A minibinder against a DUF1572 domain-containing protein

The site considered here, on a DUF1572 domain-containing protein from a Flavobacteriaceae bacterium, poses a problem of mixed chemistry. Its largely helical surface sets nonpolar side chains among threonines, an asparagine and several acidic residues. A binder must cover the nonpolar parts while compensating any polar group that it takes away from water. The structures described are computed, and every outcome rests on a predicted assessment of the interface rather than on a measured affinity.

Target sequence: MSIETNYIQSIQFQFKDTKRLGTAVLKALTETELHFKYNEESSSIATIVAHISGNMLSRWTHFYSEDGEKTWRKRDAEFEISTASKVEIMDTWETGWNCLFAIIDDLSPEKLAKDIYIRSEKHTALEAINRQIFHYSYHVGQLVYIAKMIQNSTWKPLSIPKNQSDLFNELKFKK

Starting minibinder, 76 residues: MSPFHRAFYFLANGGTPEDIVKGLELLIRFARTRFQLAVAEDMLAKYADKLSPEDREYLERELAAARERVERRLRQ

Backbone model:
Amino acid sequence: MSIETNYIQSIQFQFKDTKRLGTAVLKALTETELHFKYNEESSSIATIVAHISGNMLSRWTHFYSEDGEKTWRKRDAEFEISTASKVEIMDTWETGWNCLFAIIDDLSPEKLAKDIYIRSEKHTALEAINRQIFHYSYHVGQLVYIAKMIQNSTWKPLSIPKNQSDLFNELKFKK
Amino acid sequence: MSPFHRAFYFLANGGTPEDIVKGLELLIRFARTRFQLAVAEDMLAKYADKLSPEDREYLERELAAARERVERRLRQ
């Protein structure tokens, strides 16, 4: 097996396993928990999912022929995640990965050396792929950490909150 | 293989107008969320100049129907 073929098999596994781990986090949490924010400045899991998926659509659409930063994409749908249902969050997650795997599942040794540009910065396809696995692994780490924080918390919501963060803070920690 | 994986594959690797129509059709017909509709809208706009007027009109009608379908689903 060539080093290029071994790399392709390895990176295909790493993307699949990174997705598997993030999917496990998303399945384990309720819709309310997916929108949980530790404070006003922190990102919820839902927000991180929207960021990851939007990044995937930008990078992996026309991966070999267009800059990895797309000016033609509508950004507004990415920022409306705050009211999304769990089904919508899961579908957003899957859509980004499906775009990525249309490229990653079709890799070959000769494609690894192709020139790729992201914000006008030159990469080989190999370098761009490495950049992106690192980026997505970072965010999946965030998902895992937030999920563990939620599940190991000593707080307990009194009821199903109408406002996710305000009701959570007011009810259980005052009583 | 999911319809969205197939859709993106046709758009990434197909070069013919027929492949573009197949990819866009899959994105539109399988859209279930506002995010997926936005993706389909962006891709239709991107490829519009490579489509025949007939294919573009067809896909725009399919997109309008998908919007109505998704809006009904979200109101449940």

The starting design meets the target mainly through helix 1, helix 3 and the loop leading into helix 3. Each trial makes one mutation in the baseline, the best design so far, which is initially the starting design.

Trial 1. With D42R in place, the target is predicted to be engaged far worse than by the baseline. Binder Asp42, in helix 3, lies against target Trp72, Arg73 and Lys74 and hydrogen-bonds to the Lys74 backbone. The arginine variant cannot be placed reliably on the target. A longer, positive side chain probably forfeits that bond and is repelled by the two basic residues. Asp42 stays.

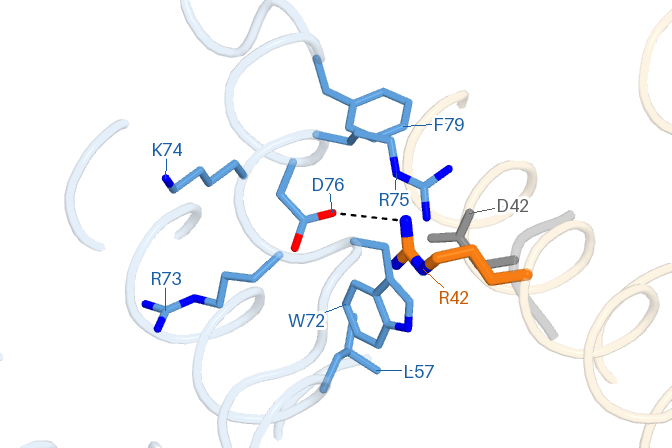
D42R, with the old side chain in gray, the new one in orange and target residues, including Trp72, Arg73 and Lys74, in blue. Dashes in these pictures mark polar contacts in a single prediction; the discussion ignores those that don't recur across predictions.

Trial 2. The H5R variant is predicted to bind the target far worse. Binder His5, in helix 1, rests on target Asn98, Phe101 and Ala102 and forms a hydrogen bond with Asp105. Arginine could in principle pair with that aspartate, but no dependable binding geometry emerges. The compact ring may fit this patch in a way that a long, flexible chain cannot, and the mutation is dropped.

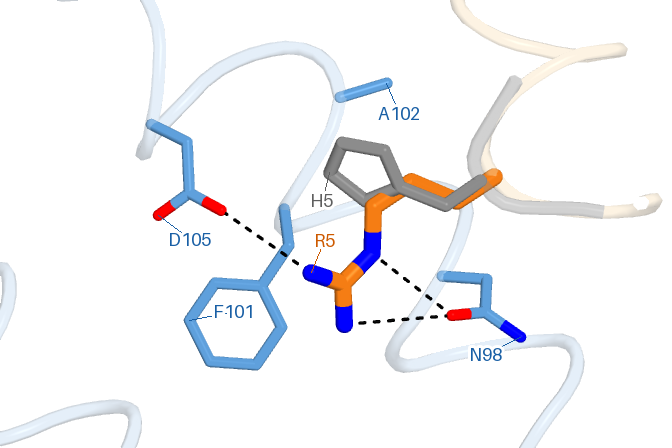
H5R beside target Asn98, Phe101, Ala102 and Asp105.

Trial 3. Predicted affinity following A38Q turns out far lower. Binder Ala38 makes no persistent contact with the target, although it sits among the interface residues of helix 3, and the variant's placement is uncertain. The contacts do not explain the loss, though there may simply be too little room for glutamine. Alanine is retained.

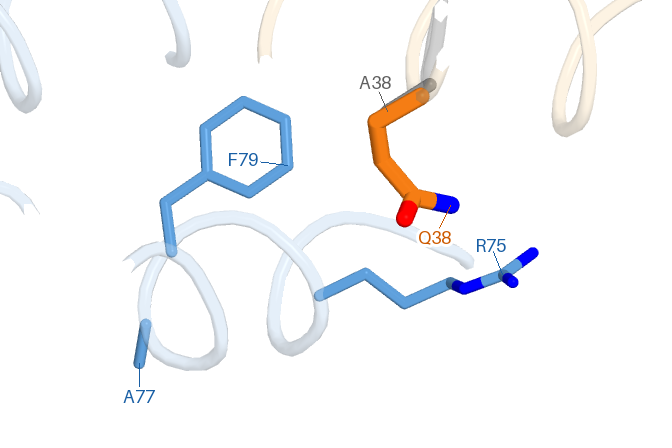
A38Q near target Arg75, Ala77 and Phe79.

Trial 4. Set against the baseline, E25A underperforms it by a wide margin in the prediction. Binder Glu25 lies in helix 2 and has no lasting target partner, yet the alanine variant yields no trustworthy complex. Direct contacts offer no explanation, and a role for the glutamate in the binder's own fold or charge balance is only a possibility. The baseline is unchanged.

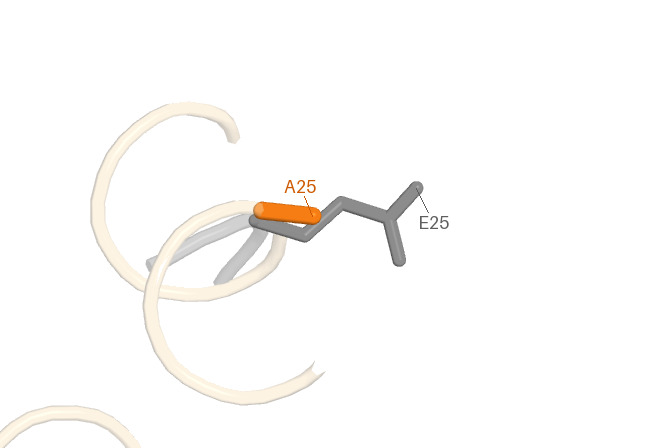
E25A, overlaid on the baseline pose, with no target residue close enough to be drawn.

Trial 5. With H5E in place, modelled engagement of the target is worse than with the baseline. The mutation removes the binder ring that touches target Asn98, Phe101 and Ala102, and where the glutamate settles is unclear. A negative charge would be a poor neighbour for target Asp105. However, positive arginine fares worse still, which suggests that shape matters here as well as charge. His5 is kept.

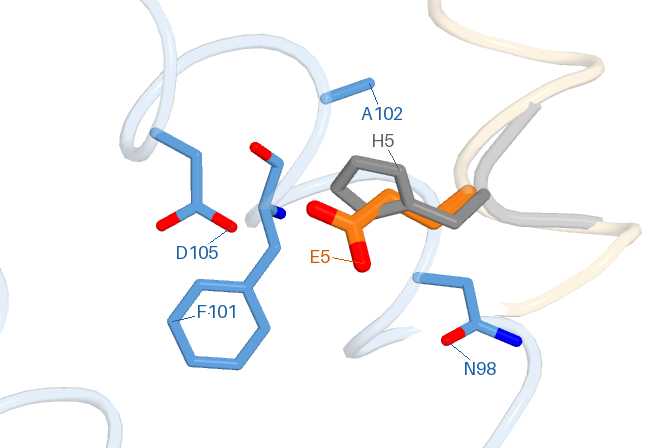
H5E with target Asn98, Phe101, Ala102 and Asp105.

Trial 6. The H5F variant is expected to bind far more weakly. Phenylalanine preserves a flat aromatic ring at this helix 1 position, but it is larger and lacks the nitrogens that let histidine hydrogen-bond to target Asp105. The variant has no well-defined position on the target. Aromatic character alone appears insufficient, and the mutation is not carried forward.

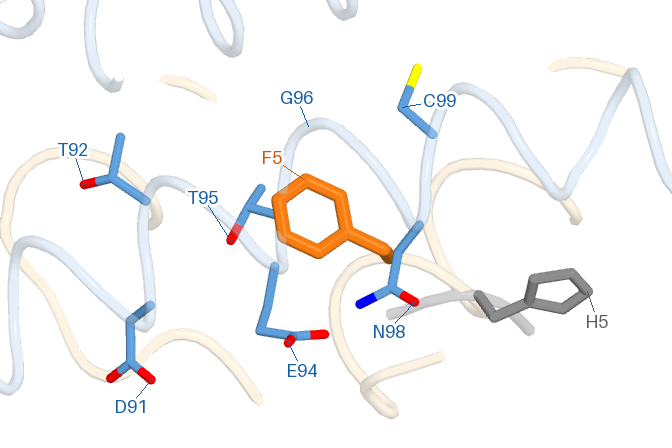
H5F, overlaid on the baseline pose, with target residues including Thr95, Asn98 and Cys99.

Trial 7. Computed affinity after R34Y is far lower. Binder Arg34, at the start of helix 3, forms a salt bridge with target Glu88 in the baseline. The variant's contacts cannot be assigned, but neutral tyrosine cannot supply that charge pairing, and a bulky ring plausibly suits this acidic neighbourhood poorly. Arg34 remains.

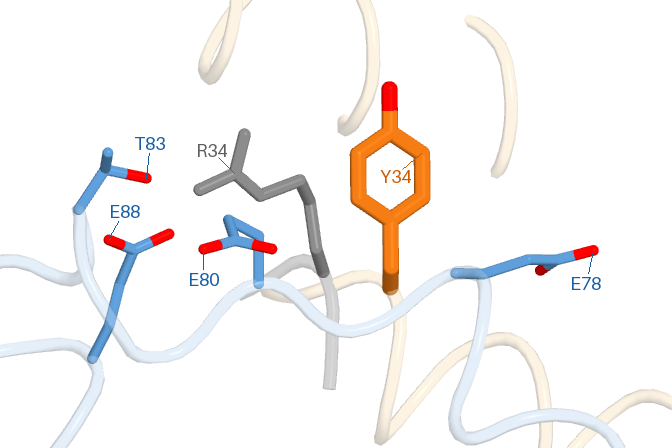
R34Y near target Glu78, Glu80, Thr83 and Glu88.

Trial 8. In predicted standing, F8Y falls far below the baseline. Binder Phe8 extends from helix 1 to target Leu57, Thr95, Asn98 and Cys99. Tyrosine adds only a hydroxyl, yet the modelled complex becomes unreliable. A reasonable inference is that the ring occupies a closely fitted space with neither room nor a partner for an extra polar group. The mutation is set aside.

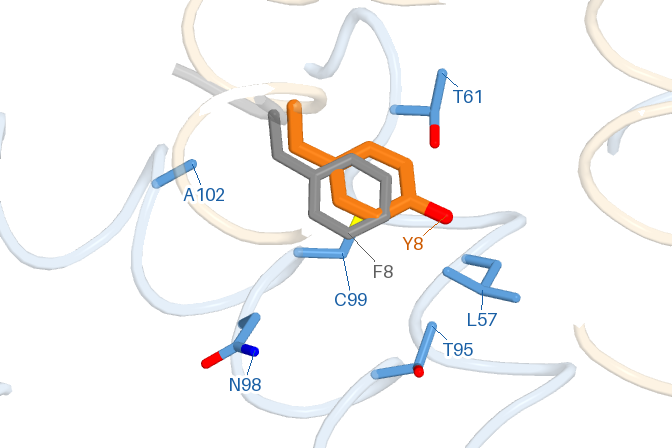
F8Y among target residues including Leu57, Thr95, Asn98 and Cys99.

Trial 9. With F35T in place, the binder is predicted to engage the target far less well. Binder Phe35, in helix 3, covers target Ser53, Leu57, Thr92 and Thr95, sharing Leu57 and Thr95 with binder Phe8. No convincing arrangement is found for the variant. Its small, polar threonine probably leaves much of that surface uncovered, and Phe35 stays.

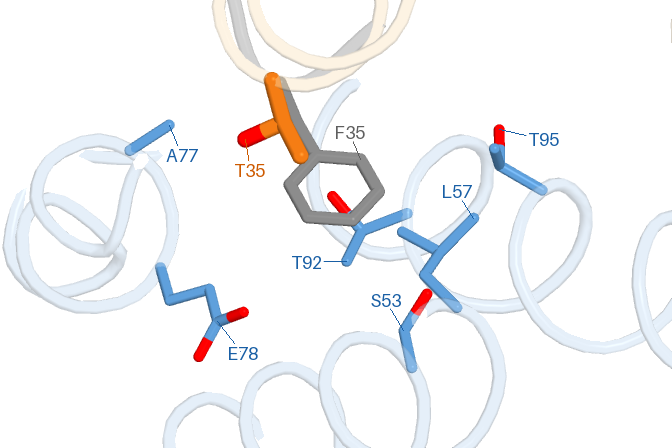
F35T, overlaid on the baseline pose, with target residues including Ser53, Leu57, Thr92 and Thr95.

Trial 10. The H5N variant binds far worse in the prediction. Asparagine can mimic some of histidine's hydrogen bonding, but it has no ring to lay against target Asn98, Phe101 and Ala102, and its own contacts remain unresolved. Together with the arginine, glutamate and phenylalanine results, this suggests that binder position 5 needs a compact ring and polarity in the same side chain. Histidine is retained.

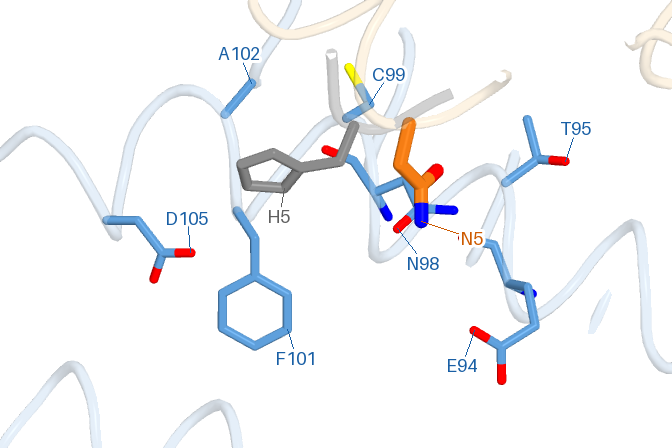
H5N, overlaid on the baseline pose, with target residues including Asn98, Phe101, Ala102 and Asp105.

Trial 11. Modelled affinity following F8L comes out far lower. Leucine keeps binder position 8 nonpolar, but replaces the flat ring lying on target Leu57, Thr95, Asn98 and Cys99 with a smaller, branched group. The variant cannot be positioned with confidence. Since tyrosine also does poorly, the site seems to select for phenylalanine's particular size and shape. Phe8 is kept.

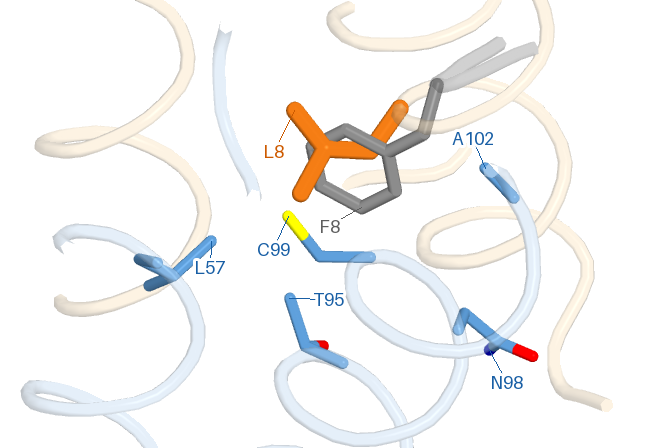
F8L, overlaid on the baseline pose, with target Leu57, Thr95, Asn98, Cys99 and Ala102.

Trial 12. Compared with the baseline, F4T is predicted to underperform. Binder Phe4, in helix 1, leans on target Thr95 and Asn98. Threonine probably covers less of them, although the variant's geometry is too uncertain to confirm this. The loss is smaller than for the same substitution at binder Phe35, consistent with a more peripheral role. The mutation is dropped.

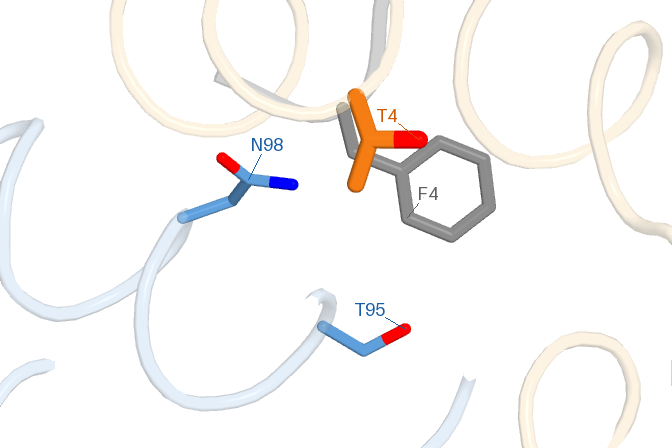
F4T beside target Thr95 and Asn98.

Trial 13. With E41W in place, computed engagement of the target is far poorer. Binder Glu41, in helix 3, only grazes target Lys74, and the tryptophan variant lacks a credible bound arrangement. So faint a contact does not account for so large a loss. Added bulk, or the removal of a negative charge near a basic stretch of the target, may contribute. Glu41 remains.

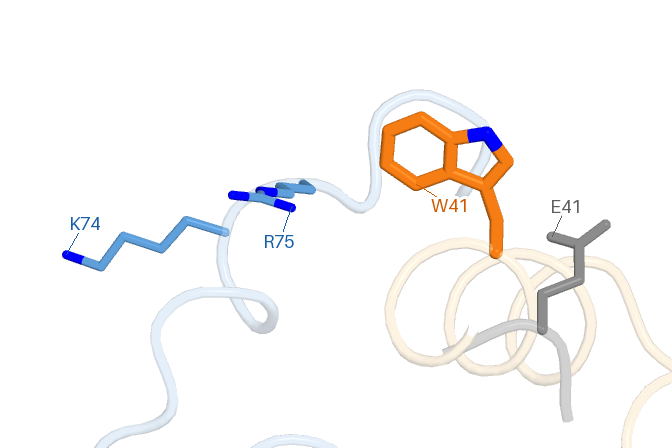
E41W near target Lys74 and Arg75.

Trial 14. The F35V variant is predicted to bind far more weakly. Valine resembles threonine in shape but is nonpolar, and it likewise gives no reliable complex. Threonine's hydroxyl is therefore unlikely to be the whole problem at binder position 35. Both side chains probably lack the reach to span target Ser53, Leu57, Thr92 and Thr95, and both branch at the beta carbon, which helices tolerate poorly. The baseline stands.

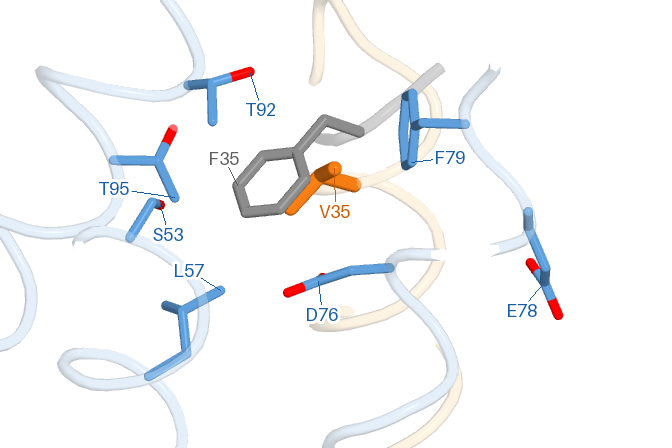
F35V among target residues including Ser53, Leu57, Phe79, Thr92 and Thr95.

Trial 15. Predicted affinity following T33V turns out far higher. Binder Thr33, in the loop before helix 3, lies against target Glu88 and Asp91, and valine keeps both contacts while exchanging a hydroxyl for a methyl group. Elsewhere, binder Gln36 now packs against target Thr95 as well as hydrogen-bonding to it, while binder Lys46 loses its contact with target His62. The threonine makes no hydrogen bond to the target, so valine may fill the same space at a lower cost in shedding water. T33V is carried forward in the new baseline.

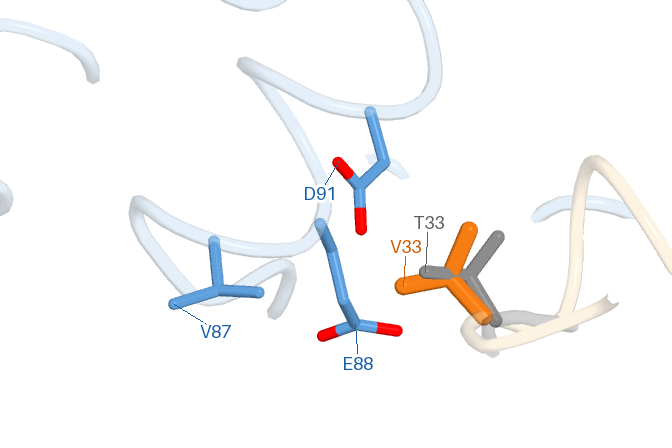
T33V beside target Val87, Glu88 and Asp91.

Trial 16. Added to the baseline that carries T33V, F10L outperforms it in the prediction. Neither phenylalanine nor leucine at binder position 10, in helix 1, makes a sustained contact with the target. The contact gained lies elsewhere, between binder Phe35 and target Gly54. The effect appears indirect, perhaps a shift in the binder's own packing that seats Phe35 more closely, but the contacts do not establish a cause. F10L is kept.

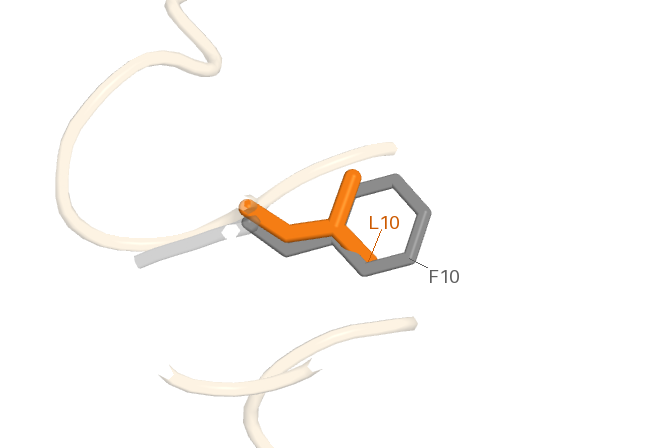
F10L, with no target residue close enough to be drawn.

The best design overall combines T33V and F10L. It is predicted to bind far better than the starting design, and its interface is modelled with confidence.

Final sequence: MSPFHRAFYLLANGGTPEDIVKGLELLIRFARVRFQLAVAEDMLAKYADKLSPEDREYLERELAAARERVERRLRQ

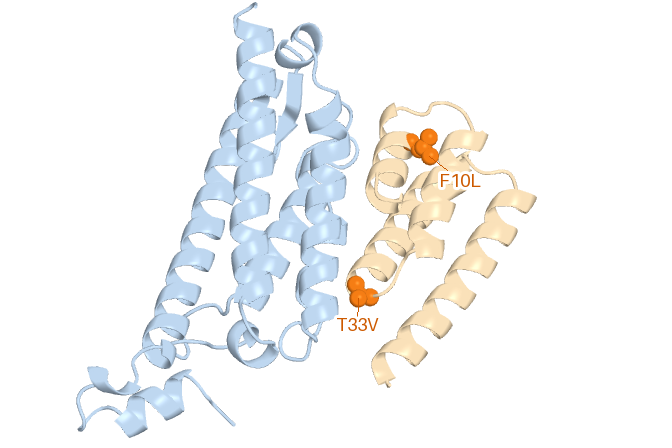
The final complex, with the target in pale blue, the binder in pale orange and the side chains changed by T33V and F10L as orange spheres.

Against this target, the predictions favor an aromatic core in which binder Phe8 and Phe35 both meet target Leu57 and Thr95, supported by binder Phe4 on target Asn98. The smaller replacements tried at these positions are all disfavored, as is an added hydroxyl at position 8. Binder position 5 prefers histidine, a compact polar ring that lies on target Asn98, Phe101 and Ala102. In the final model its hydrogen bond goes to the backbone of target Phe101 in place of Asp105.

Around this core, the final model pairs binder Arg32 and Lys46 with target Asp91 and Glu66 in salt bridges, while binder Ser2, Gln36 and Tyr47 hydrogen-bond to target Asn98, Thr95 and His62, respectively. No trial tests these positions directly. At binder position 33 the predictions favor nonpolar valine over threonine, even beside acidic target residues, and at position 10 they favor leucine over phenylalanine, at least with Val33 present.

The predictions also argue against arginine in place of binder Asp42, near the target's basic stretch, and against the bulkier side chains tried at binder Ala38 and Glu41. They prefer binder Arg34 to tyrosine, although its salt bridge is absent from the final model, and binder Glu25 to alanine, so a residue without a steady target contact should not be assumed free to change.